The target is a MarR family transcriptional regulator from Halomonas.

Target sequence: MQVIGIPSGSEVKHSAYIDHIRSGACRRQQEAALAVLALSAQPLTRHEIAELAGMALSGACGRVAELLDLDYVEVAGTVKPAGVRSPRSTLQLTDKGRTEAARILEELAA

Starting nanobody, numbered sequentially along the chain: QVQLVESGGGLVQAGGSLRLSCAASGFSLSGSLTAWYRQAPGKEREWVAAIFTVGGPQRYADSVKGRFTISRDNAKNTVYLQMNSLKPEDTAVYYCNVLRVRPKNLLGYYWGQGTQVTVSA

Structure prediction before any mutation:
């Protein structure tokens, strides 16, 4: 989704402007998540995606939810990392997601 | 200018060891995800190992687990692949592959030129 009509100025309103900025950042973060999953070549937790793609965990959770809904990503299983109380889902690319990630990486290399 | 240069390949007998290097210039590997891939003649390129950014894990393909070790030297801006107990089936061109990430954005995706590893029986 492209960001259109971002207000310029000295202040950020909480409402539509914040949502508009997040919508633009959402696309770049979705692309980063897909690329990181492609290069890892194995399933990653949301925490790992956040760390590798340089985003907050809350952002990674949002991006993963969107990518699951779009059928770019799927749950591969669960893991229980050391020092963690609850199992964490791991995520991997679907075939559709692999195609999109390849396109993203190819454009980045050009 | 961004550049990746692989080195350390060569001819070695089965059971031997080699250490591959991937040296980067123009950006820092500490902020990047680095992977090694290999491609044998007539086969598709396969993932071998990856080392993530600072504090992240190292991951290995099952076929090399326990024999290969990936590491990074930040002072030399170089990622290494230590290959022990080499087998003829490890014969391939080995490629360094780097994904450069900043918070919330992808900055670059690079491949090295490849370095030949040949393991004789």
């Amino acid at each position: 989704m492209q960001v259109i009509g971002i207000p310029s100025g000295s202040e950020v309103k909480h409402s539509a402007y914040i949502d508009h900025i997040r919508s633009g950042a959402c696309r770049r973060q979705q692309e980063a998540a897909l690329a990181v999953l492609a290069l890892s070549a194995q399933p990653l937790t949301r925490h790992e995606i956040a760390e590798l793609a340089g985003m907050a965990l809350s952002g990674a959770c949002g991006r993963v939810a969107e990518l699951l809904d779009l059928d770019y990503v799927e749950v591969a299983g669960t893991v229980k990392p050391a020092g963690v109380r609850s199992p964490r889902s791991t995520l991997q690319l679907t075939d559709k997601g692999r195609t999109e990630a390849a396109r993203i990486l190819e454009e980045l290399a050009a | 200018q961004v550049q990746l240069v692989e080195s350390g390949g060569g001819l070695v007998q089965a059971g031997g060891s080699l250490r591959l290097s991937c040296a980067a210039s123009g950006f820092s590997l500490s902020g990047s995800l680095t992977a090694w891939y290999r491609q044998a003649p007539g086969k598709e390129r396969e993932w071998v190992a990856a080392i993530f950014t600072v504090g992240g894990p190292q991951r290995y393909a099952d076929s090399v687990k326990g024999r290969f070790t990936i590491s990074r030297d930040n002072a030399k801006n170089t990622v290494y692949l230590q290959m022990n107990s080499l087998k003829p089936e490890d014969t391939a061109v080995y490629y360094c592959n780097v994904l450069r990430v900043r918070p919330k954005n992808l900055l670059g995706y690079y491949w090295g030129q490849g370095t030949q590893v040949t393991v004789s029986a």

None of these binders was made or tested, so every structure and binding effect here is a computed prediction.

Round 1 changed the binder's asparagine 97 to glutamine and tyrosine 109 to valine, both in CDR3. Next to the starting design, this variant was predicted to bind far worse. Tyr109 had rested against the target's Leu39, Leu105 and Leu108, while Asn97 only grazed Leu39. Valine is probably too short to span those leucines, but the variant could not be placed reliably on the target, and either edit may have contributed.

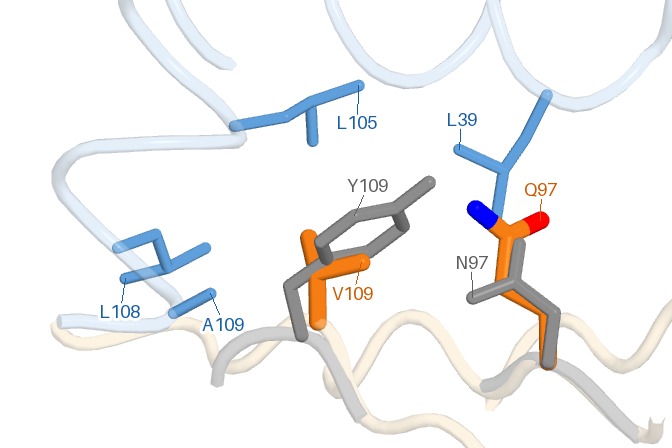
Tyrosine 109 to valine and asparagine 97 to glutamine, overlaid on the earlier pose near Leu39, Leu105, Leu108 and Ala109, with old side chains gray, new ones orange and target residues blue. Only one of the repeated predictions is pictured each time, with dashes for its possible hydrogen bonds; some don't hold up in repeat predictions, and the text doesn't count them.

In round 2, the predicted effect of changing glycine 108 to proline in CDR3 was much weaker binding. Gly108 had no lasting contact with the target, and the variant's position was uncertain, so contacts don't explain the drop. Proline restricts the backbone far more than glycine and may have distorted the loop beside the binder's Tyr109.

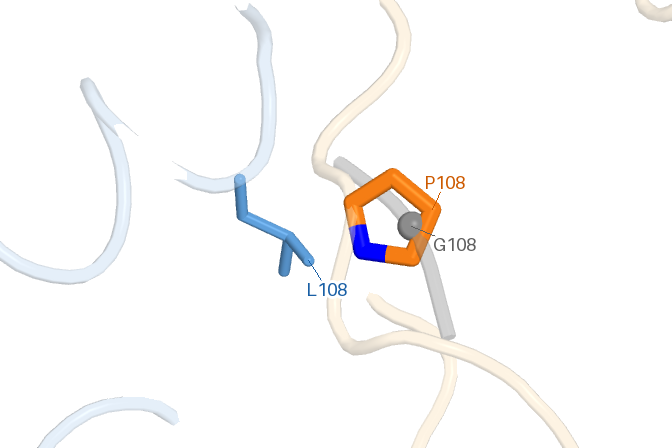
Glycine 108 to proline, overlaid on the earlier pose near the target's Leu108.

Round 3 changed proline 103 to glutamate and tyrosine 109 to leucine, and modelled binding dropped. No dependable structure of the complex emerged. Pro103 had made no regular contact, so suspicion fell on the loss of Tyr109's broad ring from the target's leucines, although a new charge and a looser CDR3 could also have mattered.

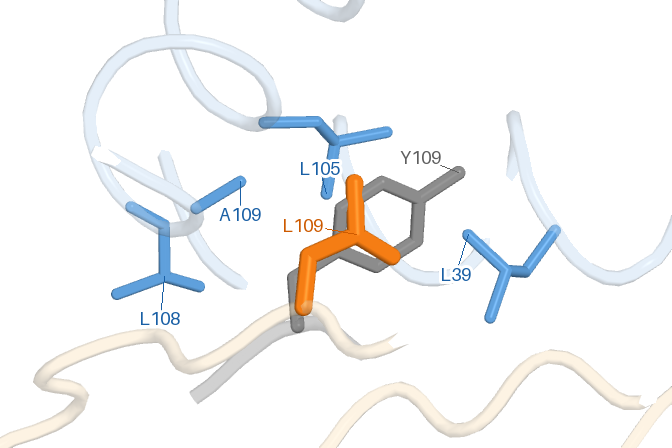
Tyrosine 109 to leucine, overlaid on the earlier pose near the target's Leu39, Leu105, Leu108 and Ala109.

Round 4 changed leucine 33 to aspartate in CDR1 and glycine 56 to alanine in CDR2. The variant was expected to bind far worse than the starting design, and its placement was unclear. Leu33 had leaned on the target's Leu52, while Gly56 only brushed the target's Glu51. Burying a charge against a leucine is costly, which makes aspartate a plausible but unproven cause.

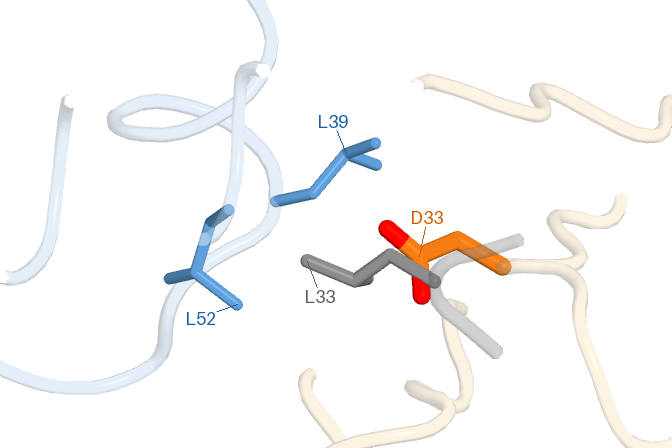
Leucine 33 to aspartate, with the target's Leu39 and Leu52.

Round 5 changed leucine 33 to isoleucine, asparagine 97 to tryptophan, valine 98 to phenylalanine and proline 103 to leucine. The computed effect was much weaker binding, with no trustworthy pose. Of the old residues, Leu33 had met the target's Leu52, Asn97 had skimmed its Leu39, and the others had no stable contact. Adjacent large rings may have crowded the base of CDR3, but no one edit could be blamed.

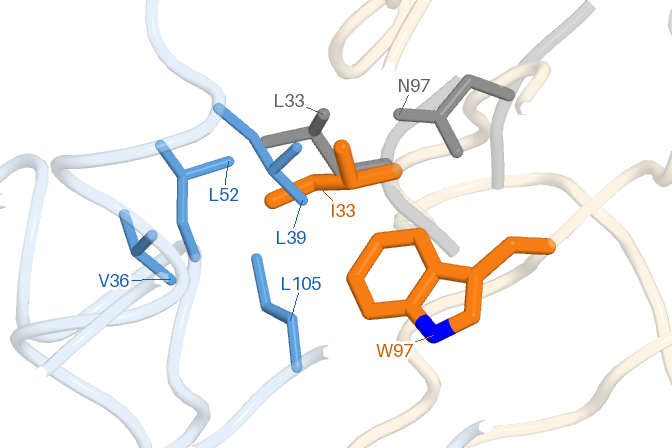
Leucine 33 to isoleucine and asparagine 97 to tryptophan, with the target's Val36, Leu39, Leu52 and Leu105.

With phenylalanine 52 to serine in CDR2 and tyrosine 109 to tryptophan in round 6, predicted binding fell. Phe52 had covered the target's Leu44 and Leu52, a greasy surface that a small, polar serine would suit poorly. Tryptophan kept a ring at 109, but with both edits present and the new contacts unresolved, its fit remained unknown.

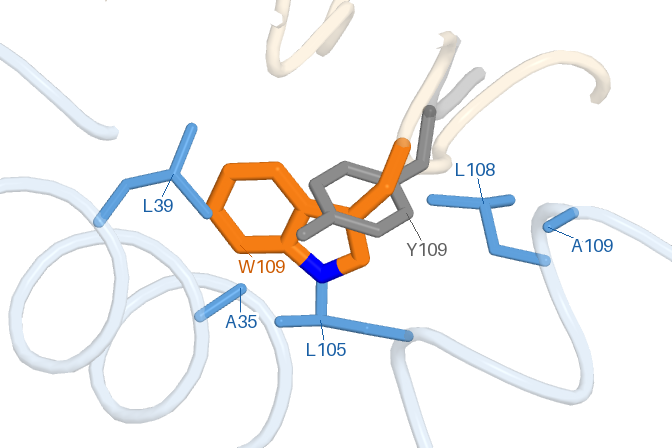
Tyrosine 109 to tryptophan, overlaid on the earlier pose near the target's Ala35, Leu39, Leu105, Leu108 and Ala109.

Round 7 changed leucine 33 to histidine and, in CDR2, proline 57 to leucine. Compared with the starting design, this variant was predicted to bind better, and it became the best design so far. His33 kept the contact with the target's Leu52, reached its Leu39 and formed a hydrogen bond to the backbone of Leu52. Histidine offers both a flat face and polar nitrogens, which may suit a greasy spot with exposed backbone. Leu57 lightly touched the same target Leu52, where proline had made no steady contact.

Elsewhere, the binder's framework Trp47 gained a hydrogen bond to the backbone of the target's Leu39 and settled against Ser40 and Gln42, while the binder's Tyr109 left Leu39. The two edits were carried forward together, so the credit could not be divided.

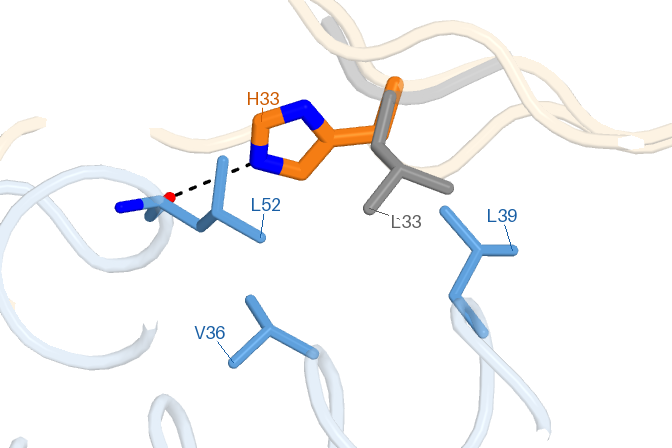
Leucine 33 to histidine, with the target's Val36, Leu39 and Leu52.

Round 8 changed phenylalanine 52 to leucine, glutamine 58 to leucine, arginine 100 to glutamine and leucine 106 to proline. The expected effect was stronger binding, and all four edits were kept. The binder's new Leu52 met the target's Ser40 and Leu52 just as phenylalanine had. Positions 58 and 100 had no lasting contact before or after.

The larger shift came in CDR3. Leu106 had lain against the target's Glu31, Ala32, Ala35 and Leu108, and Pro106 gave that up. The binder's Leu107 now met the target's Ala32 and Leu108, and Tyr109 reached the target's Ala109. The binder's Lys104 lost its contact with Gln29 and a backbone hydrogen bond to Ala53. Proline may have reshaped the loop favorably, though no variant isolated it.

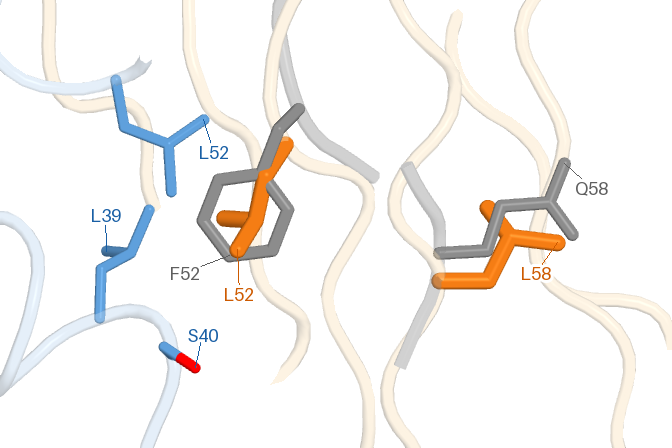
Phenylalanine 52 to leucine and glutamine 58 to leucine, with the target's Leu39, Ser40 and Leu52.

Given arginine 59 to tyrosine in round 9, modelled binding dropped sharply. This CDR2 arginine had lain along the target's Gln42 and formed a salt bridge with its Glu48. The variant had no reliable pose, but tyrosine cannot supply that positive charge, and its rigid ring may fit poorly where a flexible chain had been.

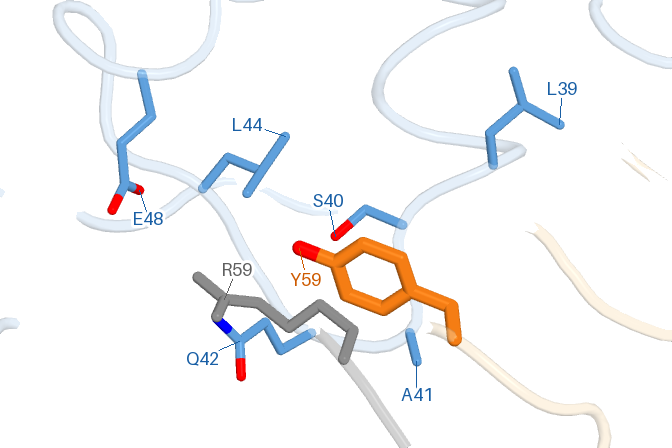
Arginine 59 to tyrosine, with the target's Leu39, Ser40, Ala41, Gln42, Leu44 and Glu48.

Round 10 changed threonine 53 to phenylalanine in CDR2. Next to the best design so far, the variant was predicted to bind worse. Threonine had sat against the target's Leu52, whereas phenylalanine only brushed that residue and Glu51. The larger side chain made less contact, suggesting that the loop could not accommodate it well.

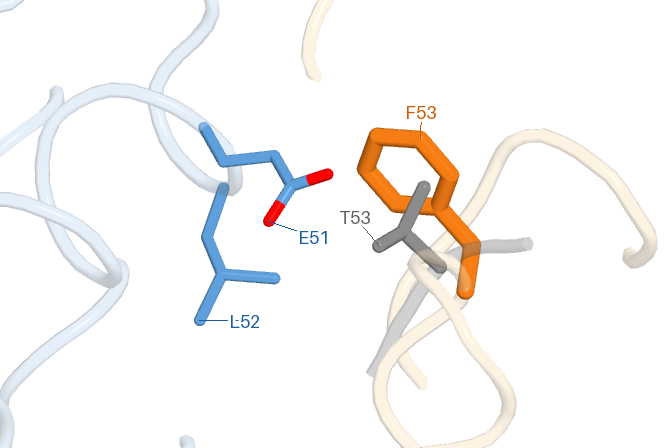
Threonine 53 to phenylalanine, with the target's Glu51 and Leu52.

The computed effect of round 11, leucine 107 to alanine, was far weaker binding. Leu107 had bridged the target's Ala32 and Leu108, and without it the binder's placement became uncertain. Alanine's methyl group probably could not reach across that hydrophobic patch. As a lone edit, this was good evidence that the leucine mattered.

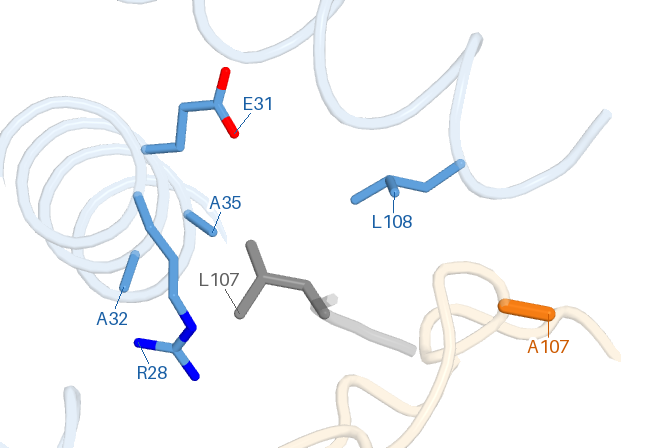
Leucine 107 to alanine, overlaid on the earlier pose near the target's Arg28, Glu31, Ala32, Ala35 and Leu108.

Round 12 changed alanine 50 to leucine and leucine 52 to glycine, both in CDR2, and predicted binding fell steeply. Ala50 had only grazed the target's Leu39, and the new Leu50 pressed on the target's Leu52. Gly52 hardly reached that leucine and lost Ser40 altogether.

New contacts formed, including hydrogen bonds from the binder's Thr53 to the target's Glu51 backbone and from Arg59 to Gln42. However, His33 and Trp47 lost their hydrogen bonds to the target's backbone, and the binder's Ala35 left Leu39. Moving the bulk seems to have shifted the binder into a poorer seat.

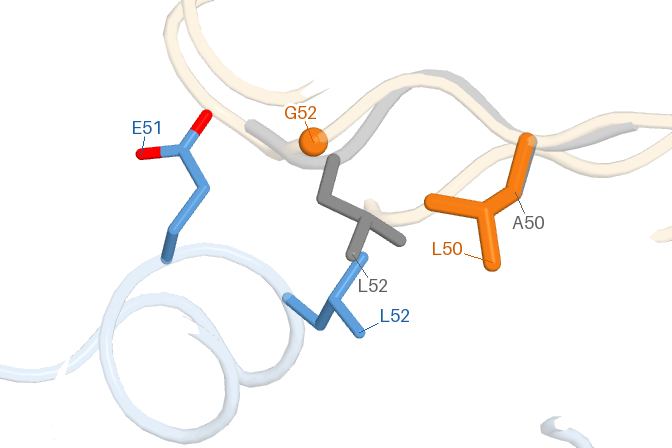
Leucine 52 to glycine and alanine 50 to leucine, with the old binder overlaid on the new pose near the target's Glu51 and Leu52.

Round 13 changed threonine 53 to glycine. This variant was expected to bind better than the best design so far, and it took that place. Contacts don't explain the gain, since glycine only skimmed the target's Leu52 where threonine had sat firmly, and His33 lost touch with the target's Leu39. Together with the phenylalanine result, it suggested that CDR2 benefits from little bulk or more backbone freedom here.

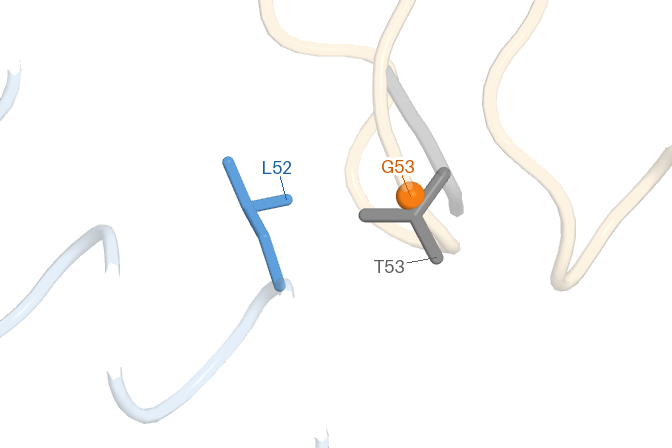
Threonine 53 to glycine, with the target's Leu52.

In round 14, the predicted effect of serine 28 to threonine was neither stronger nor weaker binding. Neither residue at this CDR1 position engaged the target, so the extra methyl group presumably had little to affect. Serine stayed.

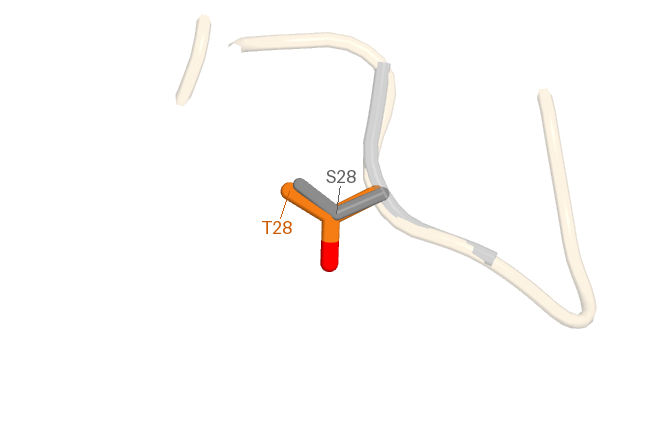
Serine 28 to threonine, with no target residue close enough to be drawn.

With threonine 34 to valine in CDR1 and glycine 55 to lysine in CDR2, modelled binding stayed about level in round 15. Valine grazed the target's Leu39 as threonine had. Lys55 lay against the target's Glu51 and formed a salt bridge where glycine had made no steady contact. Charge pairs can gain little when they compete with water, which may be why neither edit earned a place.

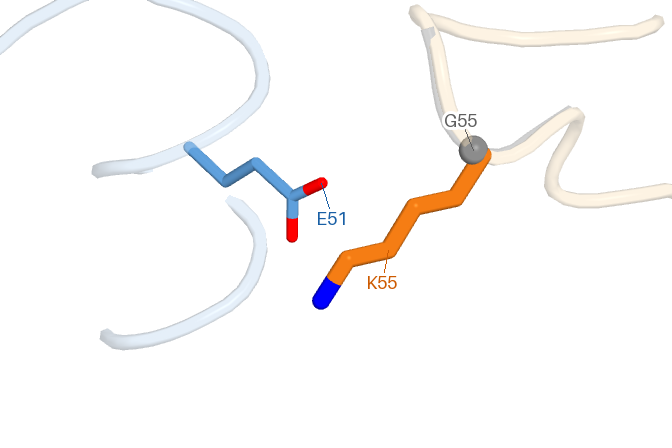
Glycine 55 to lysine, with the target's Glu51.

Round 16 changed the binder's leucine 52 to isoleucine. Against the best design so far, the variant was predicted to bind far worse. Isoleucine still met the target's Ser40 and Leu52, but the binder's Trp47 lost Ser40, and the backbone of its Tyr60 lost a hydrogen bond to the target's Gln42. Isoleucine branches closer to the backbone than leucine or phenylalanine, and that shape may have nudged the neighboring framework out of position.

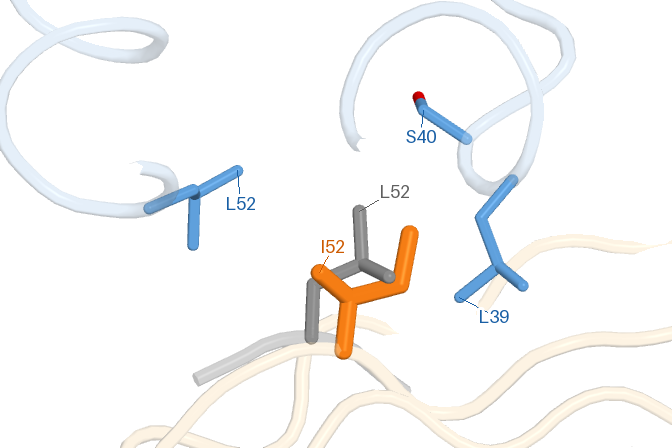
Leucine 52 to isoleucine, with the target's Leu39, Ser40 and Leu52.

The expected effect of proline 103 to tyrosine in round 17 was little change in binding, and proline was retained. Neither side chain made lasting contact with the target. This part of CDR3 seemed tolerant, hinting that the losses in rounds 3 and 5 came mainly from their other edits.

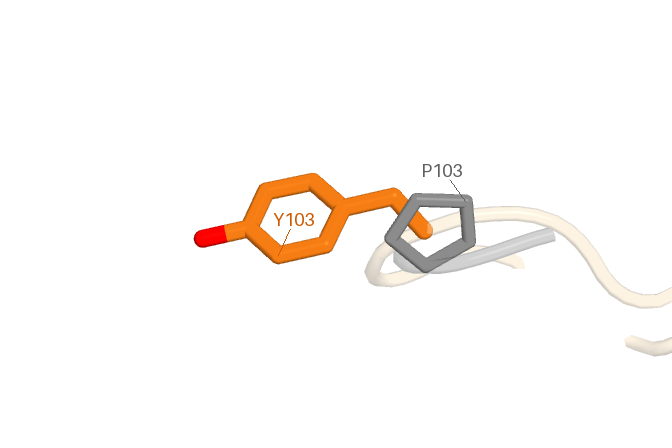
Proline 103 to tyrosine, with no target residue close enough to be drawn.

Round 18 changed histidine 33 to isoleucine, leucine 57 to isoleucine, asparagine 105 to glutamate and tyrosine 109 to leucine. Computed binding dropped sharply, and the complex could not be modelled with confidence. Leu57 had only light contacts with the target's Leu44, Glu48 and Leu52, as did Asn105 with its Arg28. The likelier losses were His33's hydrogen bond, which an isoleucine side chain cannot make, and Tyr109's ring against the target's Leu105, Leu108 and Ala109.

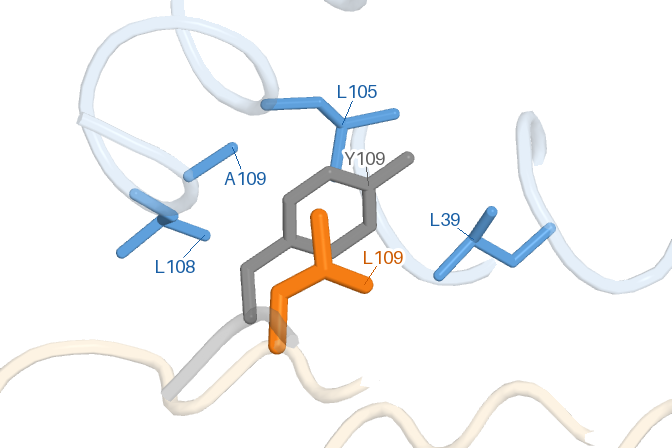
Tyrosine 109 to leucine, with the target's Leu39, Leu105, Leu108 and Ala109.

Round 19 changed leucine 99 to phenylalanine and proline 106 to leucine, both in CDR3. The variant was predicted to bind far worse than the best design so far. Phe99 kept leucine's contacts with the target's Ala35, Val36 and Leu39 and added Ala32 and Leu105, while Leu106 just brushed Arg28. The binder's Arg59 gained a hydrogen bond to Ser40 and its Asn105 settled on Arg28, but Leu107 lost the target's Ala32. Either the larger ring or the loss of proline may have displaced that important leucine.

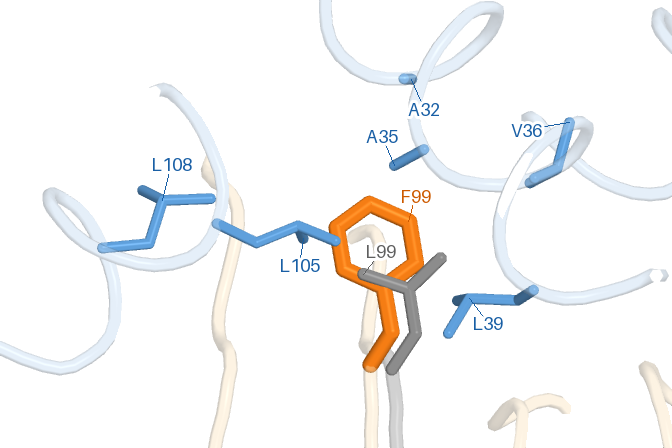
Leucine 99 to phenylalanine, with the target's Ala32, Ala35, Val36, Leu39, Leu105 and Leu108.

The best design overall came from round 13, with a confidently modelled interface and predicted binding far better than the start. It carried His33, Leu52, Gly53, Leu57, Leu58, Gln100 and Pro106 from rounds 7, 8 and 13.

Final sequence: QVQLVESGGGLVQAGGSLRLSCAASGFSLSGSHTAWYRQAPGKEREWVAAILGVGGLLRYADSVKGRFTISRDNAKNTVYLQMNSLKPEDTAVYYCNVLQVRPKNPLGYYWGQGTQVTVSA

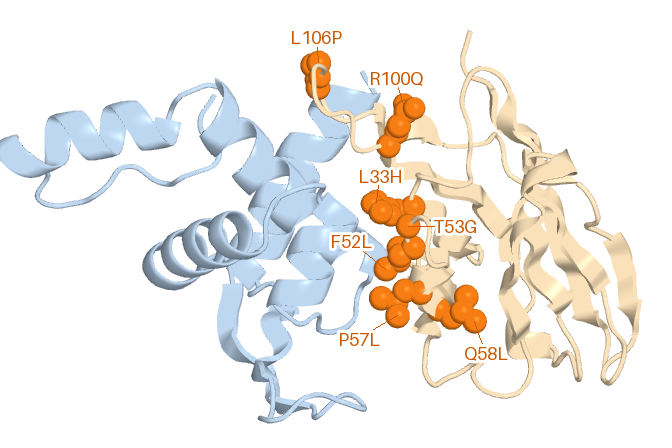
The final complex, with the target pale blue, the binder pale orange and the side chains that differ from the start shown as orange spheres.

The predictions favor a binder that covers this target's hydrophobic helix surfaces with closely fitted side chains. In CDR3, that means Leu99 against the target's Ala35, Val36 and Leu39, Val101 against Ala53, Leu107 against Glu31, Ala32 and Leu108, and Tyr109 against Leu105, Leu108 and Ala109. Every variant that replaced Tyr109 fared worse, though each also carried other edits.

Around the target's Leu52, they favor a histidine at binder position 33 that can hydrogen bond to the backbone, leucine at 52 and glycine at 53. Along the target's Leu39 to Gln42, they favor keeping the binder's small Ala35, the hydrogen bonds from Trp47 and the Tyr60 backbone, and arginine at 59. That arginine still lay against Gln42 in the final model, although its earlier salt bridge was not evident.

The predictions argue against isoleucine at 52, a bulky ring at 53, tyrosine at 59, alanine at 107 and proline at 108. Added contacts were no guarantee of better predicted binding, especially when they came at the cost of Leu107's fit or the hydrogen bonds to the target's backbone.